Nanobody design against a DUF4326 domain-containing protein from Roseomonas

The site on this Roseomonas DUF4326 domain-containing protein posed a problem of mixed chemistry. An alanine-rich helix face and a neighbouring loop bearing proline and phenylalanine offered nonpolar surface, while acidic and basic side chains lay close by. A binder had to cover that surface without burying charges unpaired.

All structures and binding outcomes described here were predicted by computation, and none came from an experiment. Residues are numbered sequentially along each chain, not by an antibody scheme.

Target sequence: MTTTIHNLKREALRPGDVRIDRRTEFGNPFVLGRDGTRAEVIAQFEAAERARLADPKTGAARRAKVRAMHGRRLFCWCAPLPCHGNVYARLAAELVQAEGEAKP

Starting nanobody: QVQLQESGGGLVQAGGSLRLSCAASGFTLSDYFMGWYRQAPGKEREFVAWIASTGTLLYADSVKGRFTISRDNAKNTVYLQMNSLKPEDTAVYYCARLDFGDHRNYFYWGQGTQVTVSS

Predicted starting complex, target first:
Amino acid sequence: MTTTIHNLKREALRPGDVRIDRRTEFGNPFVLGRDGTRAEVIAQFEAAERARLADPKTGAARRAKVRAMHGRRLFCWCAPLPCHGNVYARLAAELVQAEGEAKP
Amino acid sequence: QVQLQESGGGLVQAGGSLRLSCAASGFTLSDYFMGWYRQAPGKEREFVAWIASTGTLLYADSVKGRFTISRDNAKNTVYLQMNSLKPEDTAVYYCARLDFGDHRNYFYWGQGTQVTVSS
């Protein structure tokens, strides 16, 4: 299963697609310029999301939401430029792999 | 109401150290991402460091190895230890609380504290 990143400007949504733009809870809160270059903003997003996934109080709910992205089409405004969608794709894959490793 | 009170700024010679404090009121600091930003004259405010609710840390490349963010949950205070200070670290330093909302990024800002590093 492959998680793919798509642009809302270029493609229509279909059932099962996930929006990750700033109108959803999955948007990138970090601002280009103020929070750094594009690479730095994406790195901040990843570090923040990993911390949110690890939170002992709220992390389980967040992990379930991000894991559910695995194998789906993720829609933002930034593709094909590198963006937080690429981070979600990696994190979702890691979460699926971690569940497989925890089960004997 | 959310309030952030910075202190500890001042004038220091290059190579010196300062510790900034940000006392938080109106919320439990350890439940949030807390950060430090800075703004030099004529420049945009820029990221320095943050600490996640879990304790995870992140630093801007320009301050790695010299600055340390930490917190004291009992005092509801976040700190920035600044070592090996350089003239280019001169700026107003702002404490921030970063909220991850359902539809908007939202930052609460303190009033700032001036740090001046002389050569």

In the starting model, binder Phe33, Trp50 and Leu58 lay along the target helix between Gln44 and Arg52. In CDR3, Leu98 and Phe100 covered target Phe30, and Phe107 rested against target Arg34. Binder Asp31 formed a salt bridge with target Lys57, while framework residues Tyr37 and Phe47 hydrogen-bonded to target Asp35 and the Arg34 backbone, respectively. Each trial was built on, and compared with, the best design so far, called the reference.

Trial 1. S53K/D102R, in CDR2 and CDR3, ranked far lower than the starting design. Binder Ser53 had hydrogen-bonded to target Asp55, and Asp102 had only grazed target Thr24 and Glu25. Positive charges near these acids might have seemed complementary, but the variant could not be placed reliably, so the cause remained unclear.

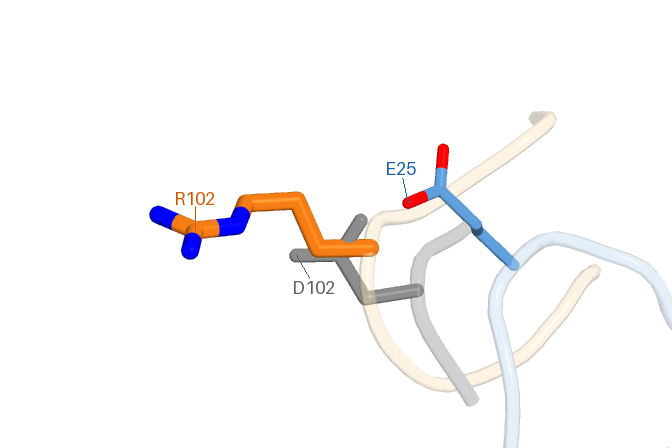
D102R beside target Glu25, with the old side chain in gray, the new one in orange and the target in blue. These views use one predicted model apiece and draw its polar contacts as dashes; the discussion ignores those that don't recur across predictions.

Trial 2. F100W/H103Y, both in CDR3, sent computed binding up sharply and became the reference. Binder Trp100 touched the same target residues as phenylalanine had: Pro29, Phe30, Ala48 and Arg52. Where binder His103 had merely brushed target Arg22 and Arg23, tyrosine settled against Thr24 and Glu25. Binder Tyr106 gained contact with target Arg22 and Pro29, and binder Phe107 reached that proline as Asn105 left it. A better-seated CDR3 was a plausible explanation, although neither replacement was tested alone.

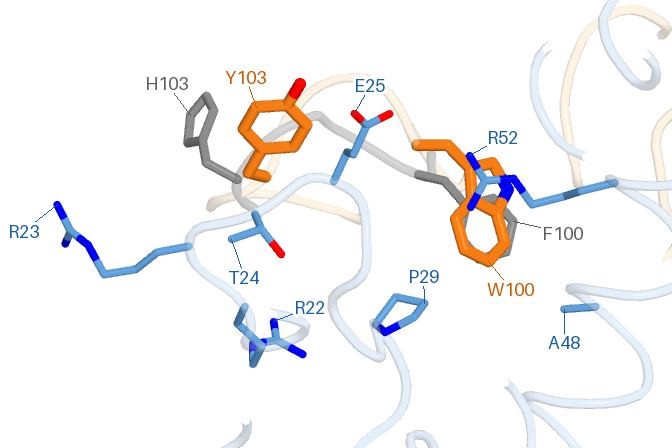
F100W/H103Y with target Arg22 to Glu25, Pro29, Ala48 and Arg52.

Trial 3. With T54Y/Y106M, the modelled interaction got much weaker, and the reference stood. Thr54 in CDR2 had touched target Asp55, and binder Tyr106 had lain against target Arg22 and Pro29. No dependable complex emerged. A bulky ring may have crowded position 54, or flexible methionine may have been a poor substitute for the flat ring at 106.

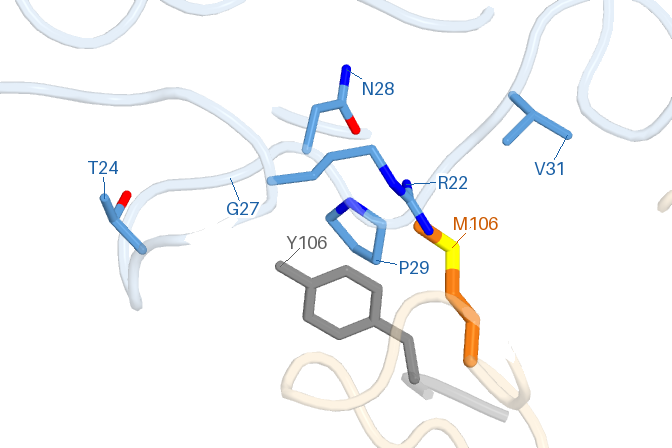
Y106M laid onto the reference pose, near target Arg22, Gly27 and Pro29.

Trial 4. W100F/Y103S ranked far lower and was dropped. Binder Phe100 kept all of tryptophan's target partners. Binder Ser103, however, touched target Arg23 instead of Thr24 and Glu25, and binder Phe107 lost target Phe30. The contacts suggested that serine was too small to seat the loop as tyrosine had, though the paired change left this unproven.

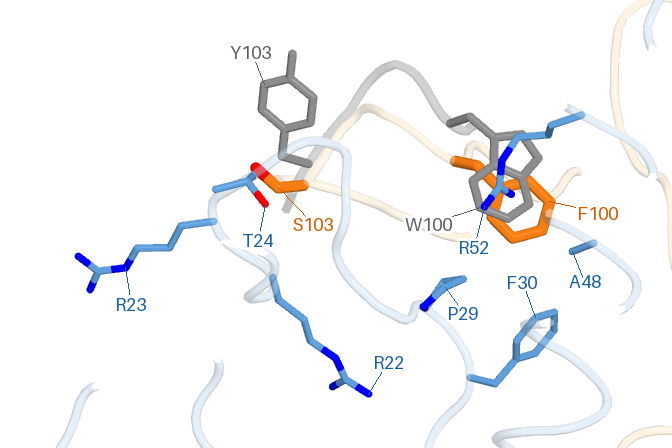
W100F/Y103S among target Arg23, Thr24, Pro29, Phe30 and Arg52.

Trial 5. F33Y/Y106D was predicted to diminish binding greatly and was not kept. Phe33 in CDR1 had covered target Ala48 and Arg52, while binder Tyr106 had covered target Arg22 and Pro29. The variant's placement was uncertain. An added hydroxyl may have fitted badly against the helix, and aspartate, although able to pair with arginine, offered no ring to lie on proline.

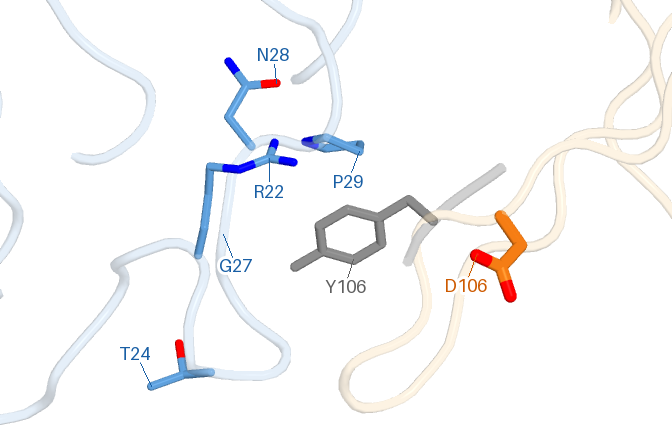
Y106D with target Arg22, Thr24 and Gly27 to Pro29.

Trial 6. Computed binding went down steeply with L98D/F107Y, leaving the reference unchanged. Both CDR3 residues had touched target Phe30, with binder Phe107 also reaching target Pro29 and Arg34. The model found no convincing arrangement. Burying a carboxylate against this nonpolar patch was probably costly, but the new hydroxyl could also have contributed.

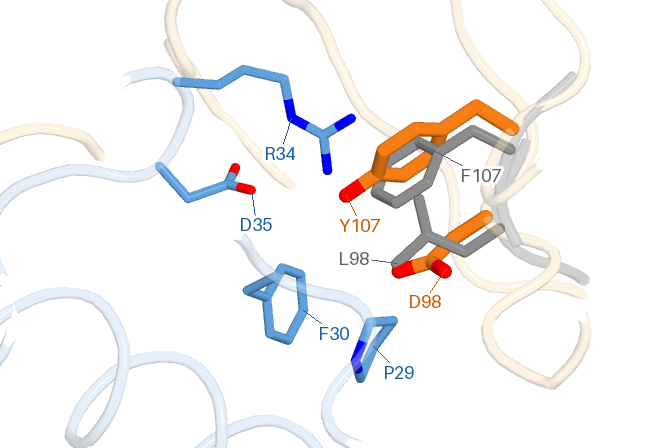
L98D/F107Y superimposed on the reference pose, with target Pro29, Phe30, Arg34 and Asp35.

Trial 7. L58F/W100F ranked higher and was carried forward. In CDR2, Leu58 had touched only target Gln44 in the reference, whereas phenylalanine spread across Ala43, Gln44 and Ala47. Binder Trp50 also gained a hydrogen bond to target Gln44. Binder Phe100 retained target Pro29, Ala48 and Arg52 but gave up Phe30. Small alanine side chains leave room for a ring to approach a helix, so broader coverage there may have explained the gain. Tryptophan at 100 was evidently dispensable in this combination.

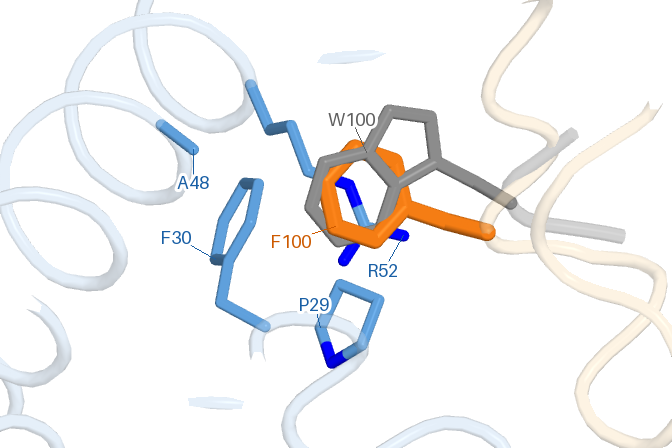
W100F amid target Pro29, Phe30, Ala48 and Arg52.

Trial 8. T54D/Y103D made the modelled interaction far weaker and was discarded. Binder Thr54 had sat against target Asp55, and Tyr103 against target Arg23 and Thr24. With no trustworthy structure for the variant, charge repulsion was only an inference: one new carboxylate would have faced target Asp55, and the other would have lain near Glu25.

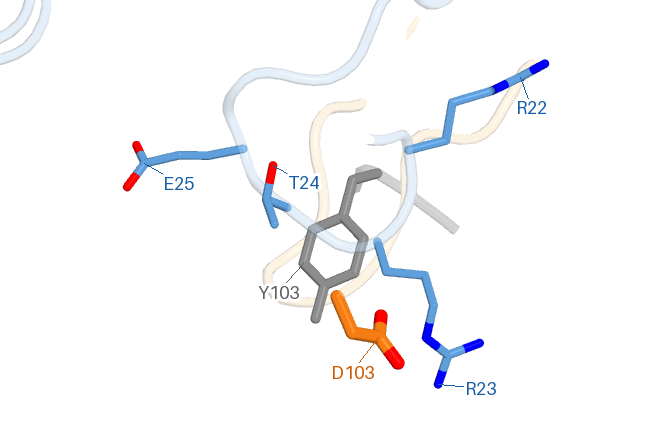
Y103D laid onto the reference pose, beside target Arg22 to Glu25.

Trial 9. W50T/F58T, both in CDR2, ranked far below the reference, which was retained. Binder Trp50 had spanned target Phe30, Gln44, Ala47 and Ala48 and hydrogen-bonded to the glutamine, with binder Phe58 extending the cover along the helix. The variant had no well-defined binding position. Two short threonines probably could not replace so much aromatic surface.

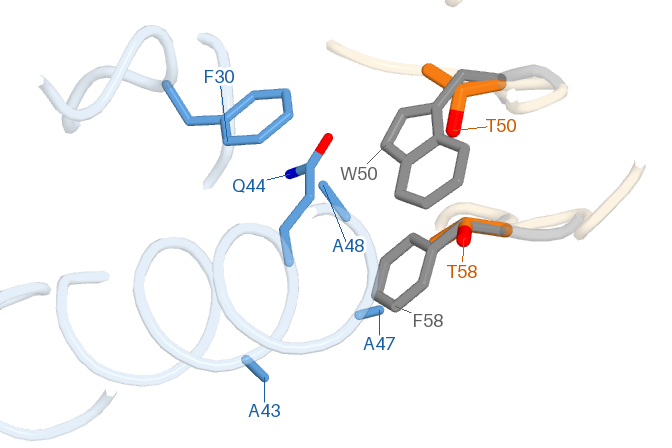
W50T/F58T overlaid on the reference pose, with target Phe30, Ala43, Gln44, Ala47 and Ala48.

Trial 10. F58L/F100Y brought a large fall in computed binding and was set aside. Binder Phe58 had lain on target Ala43, Gln44 and Ala47, and Phe100 on target Pro29, Ala48 and Arg52. The new contacts could not be assigned reliably. Because earlier references had accommodated Leu58, suspicion fell more on the tyrosine hydroxyl, which may have lacked room or a partner between target loop and helix.

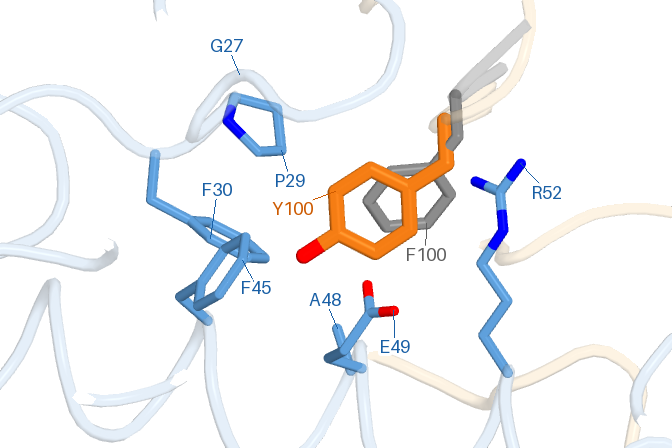
F100Y surrounded by target Pro29, Phe30, Phe45, Ala48, Glu49 and Arg52.

Trial 11. T54A/R104P was predicted to boost binding and became the reference. Binder Ala54 kept threonine's contact with target Asp55. In CDR3, Arg104 had made no lasting contact, whereas proline rested on target Arg22 and formed a hydrogen bond to it through the binder backbone. Binder Tyr106 gained a hydrogen bond to the backbone of that arginine and a contact with target Gly27, and binder Tyr103 reached target Glu25. Proline restricts backbone motion and may have steadied the loop, although its effect was not separated from that of the alanine.

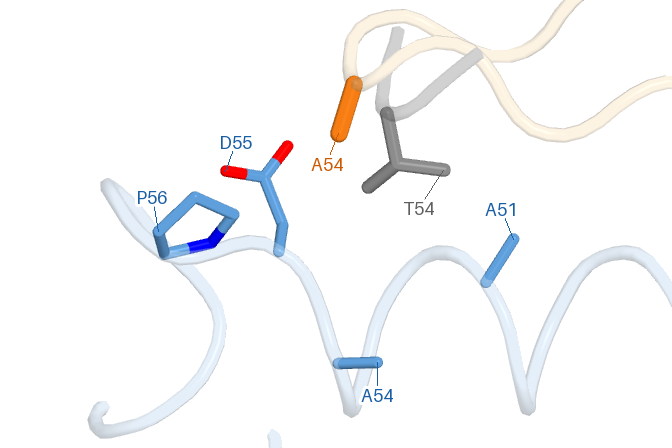
Binder T54A near target Ala51, Ala54, Asp55 and Pro56.

Trial 12. The modelled interaction weakened greatly with Y103H/Y106L, and neither replacement was kept. Binder Tyr103 had covered target Arg23, Thr24 and Glu25, but histidine only skimmed Thr24. Binder Tyr106 had hydrogen-bonded to the target backbone at Arg22 and Thr24 and lain against Arg22, Gly27 and Pro29, whereas leucine held no stable contact. Binder Pro104 lost its hydrogen bond, Leu98 left target Pro29 and framework Trp109 left target Arg34, while binder Asn105 returned to target Pro29. CDR3 appeared to have slipped back toward its starting arrangement.

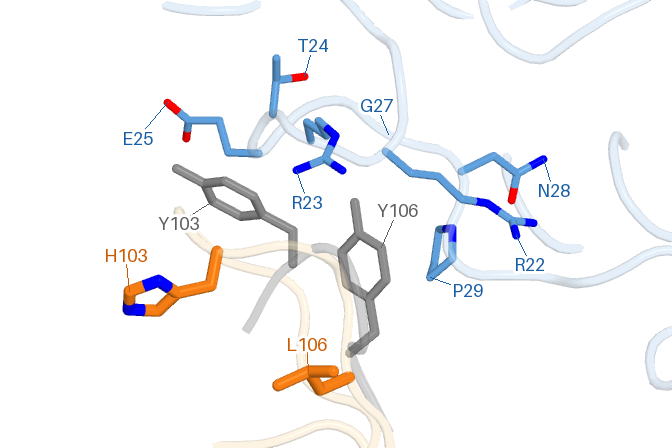
Y103H/Y106L along target Arg22 to Glu25 and Gly27 to Pro29.

Trial 13. L98D/Y106S ranked much lower, so the reference stayed. Binder Leu98 had covered target Pro29 and Phe30, and Tyr106 had joined ring contacts to hydrogen bonds with the target backbone. No credible complex was obtained. Aspartate again put charge at a nonpolar position, and serine was probably too short to deliver its hydroxyl where tyrosine had.

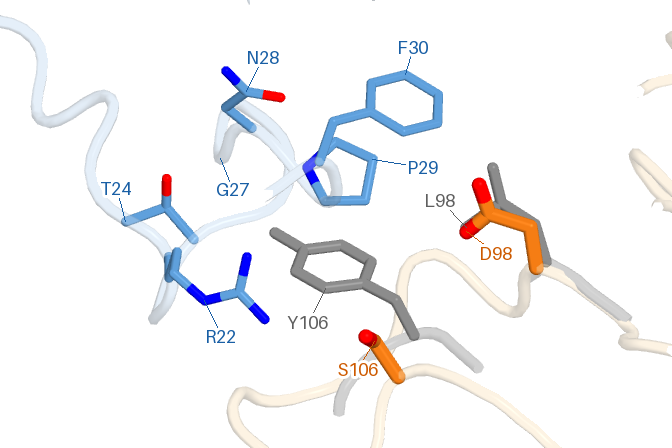
L98D/Y106S placed on the reference pose, with target Arg22, Thr24, Pro29 and Phe30.

Trial 14. For F33L/F107N, computed binding went far down, and the pair was rejected. Binder Phe33 had met target Ala48 and Arg52, while Phe107 had bridged target Pro29, Phe30 and Arg34. The variant's orientation was unresolved. Both replacements removed a flat ring beside an arginine, a fit that branched leucine and polar asparagine may have been unable to reproduce.

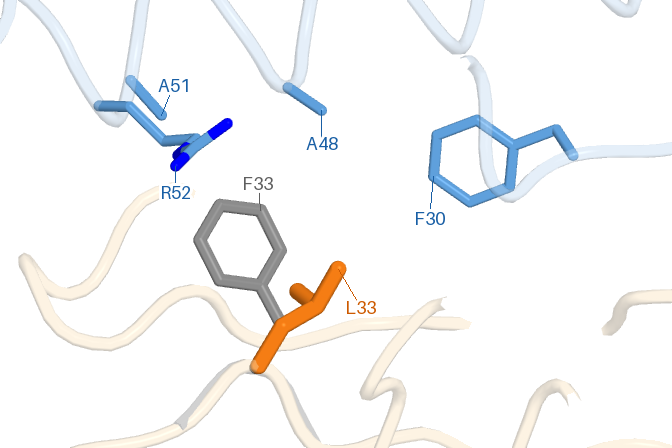
F33L superimposed on the reference pose, near target Phe30, Ala48, Ala51 and Arg52.

Trial 15. W50Q/F58Y was predicted to diminish binding severely and went no further. Both binder rings had covered target Gln44 and Ala47, with Trp50 also reaching target Phe30 and Ala48. The model gave no reliable replacement contacts. Glutamine could in principle still hydrogen-bond, so the loss of tryptophan's broad face was a likely cause, while tyrosine at 58 could not be judged separately.

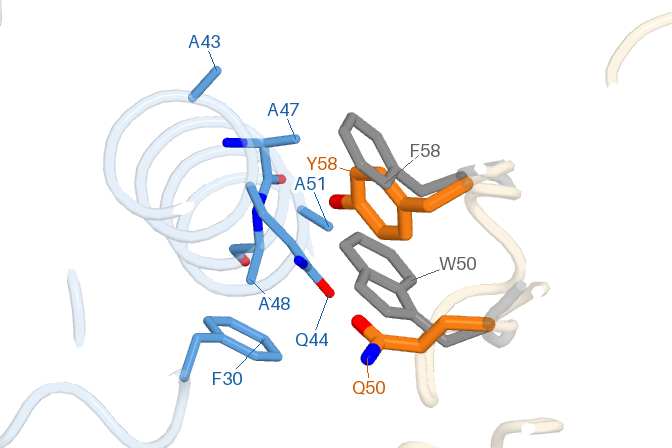
W50Q/F58Y laid onto the reference pose, with target Phe30, Gln44, Ala47 and Ala48.

Trial 16. Y103E/F107E ranked far lower and was not adopted. Binder Tyr103 had lain along target Arg23 to Glu25, and Phe107 against target Pro29, Phe30 and Arg34. Although each glutamate had a target arginine nearby, no secure binding mode appeared. Any attraction was presumably outweighed by lost ring contacts and the cost of stripping water from the charges.

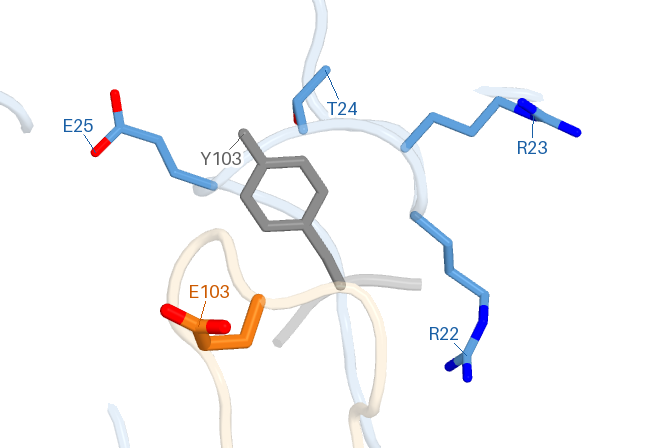
Y103E overlaid on the reference pose, next to target Arg22 to Glu25.

Trial 17. F100Y/Y106Q left the modelled interaction much weaker, and the reference held. Binder Phe100 had touched target Pro29 and Arg52, and Tyr106 had engaged the target loop between Arg22 and Pro29. The variant's geometry was doubtful. A hydroxyl at 100 may again have been unwelcome, and glutamine at 106 offered hydrogen bonding without a ring.

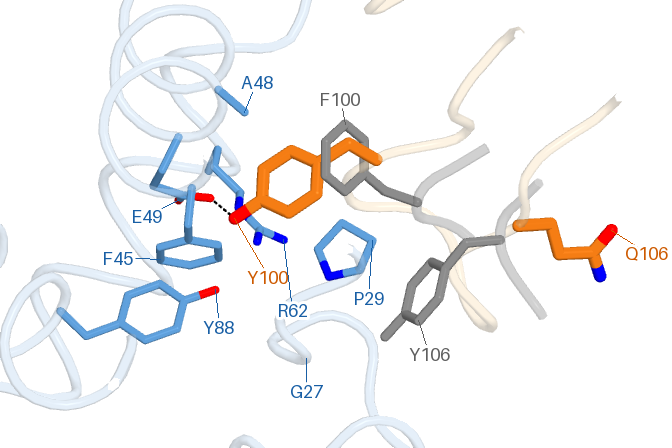
F100Y/Y106Q with target Gly27, Pro29, Phe45, Ala48 and Glu49.

The best design overall came from trial 11 and carried T54A/L58F/H103Y/R104P relative to the start. It ranked far higher than the starting nanobody, and its interface was predicted with confidence.

Final nanobody: QVQLQESGGGLVQAGGSLRLSCAASGFTLSDYFMGWYRQAPGKEREFVAWIASAGTLFYADSVKGRFTISRDNAKNTVYLQMNSLKPEDTAVYYCARLDFGDYPNYFYWGQGTQVTVSS

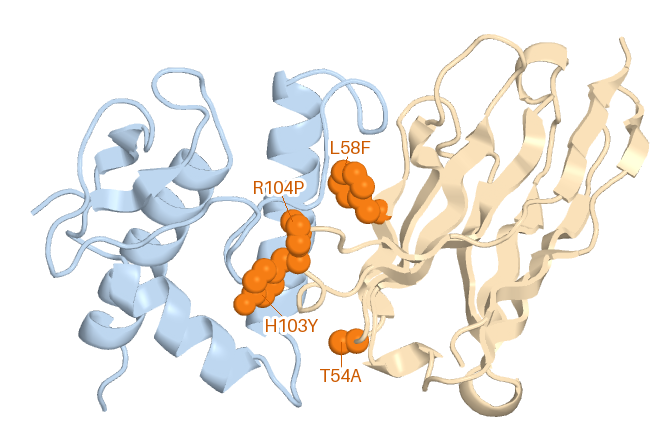
The whole final complex, with the target in pale blue, the binder in pale orange and the side chains that differ from the start as orange spheres.

The predictions favored a binder that spread aromatic and nonpolar side chains over the target's helix and adjoining loop. Binder Phe33, Trp50 and Phe58 covered the helix, while Leu98 and Phe107 covered target Pro29 and Phe30. Binder position 100 bridged the two surfaces and accepted phenylalanine or tryptophan. Along target Arg22 to Pro29, the favored CDR3 combined Tyr103, Pro104 and Tyr106, the last supplying both a ring and hydrogen bonds to the target backbone. Near target Asp55, the favored designs had small neutral residues, with serine at 53 and alanine or threonine at 54. The polar contacts of binder Asp31, Tyr37 and Phe47 were present in the final model but were never varied.

Because replacements always came in pairs, these single-position preferences remained inferences. Taken together, the predictions argued against trading interface rings for smaller or flexible side chains, adding hydroxyls to the contacting phenylalanines, placing acid against the target's Pro29 and Phe30, or introducing a charge merely because an opposite one lay nearby.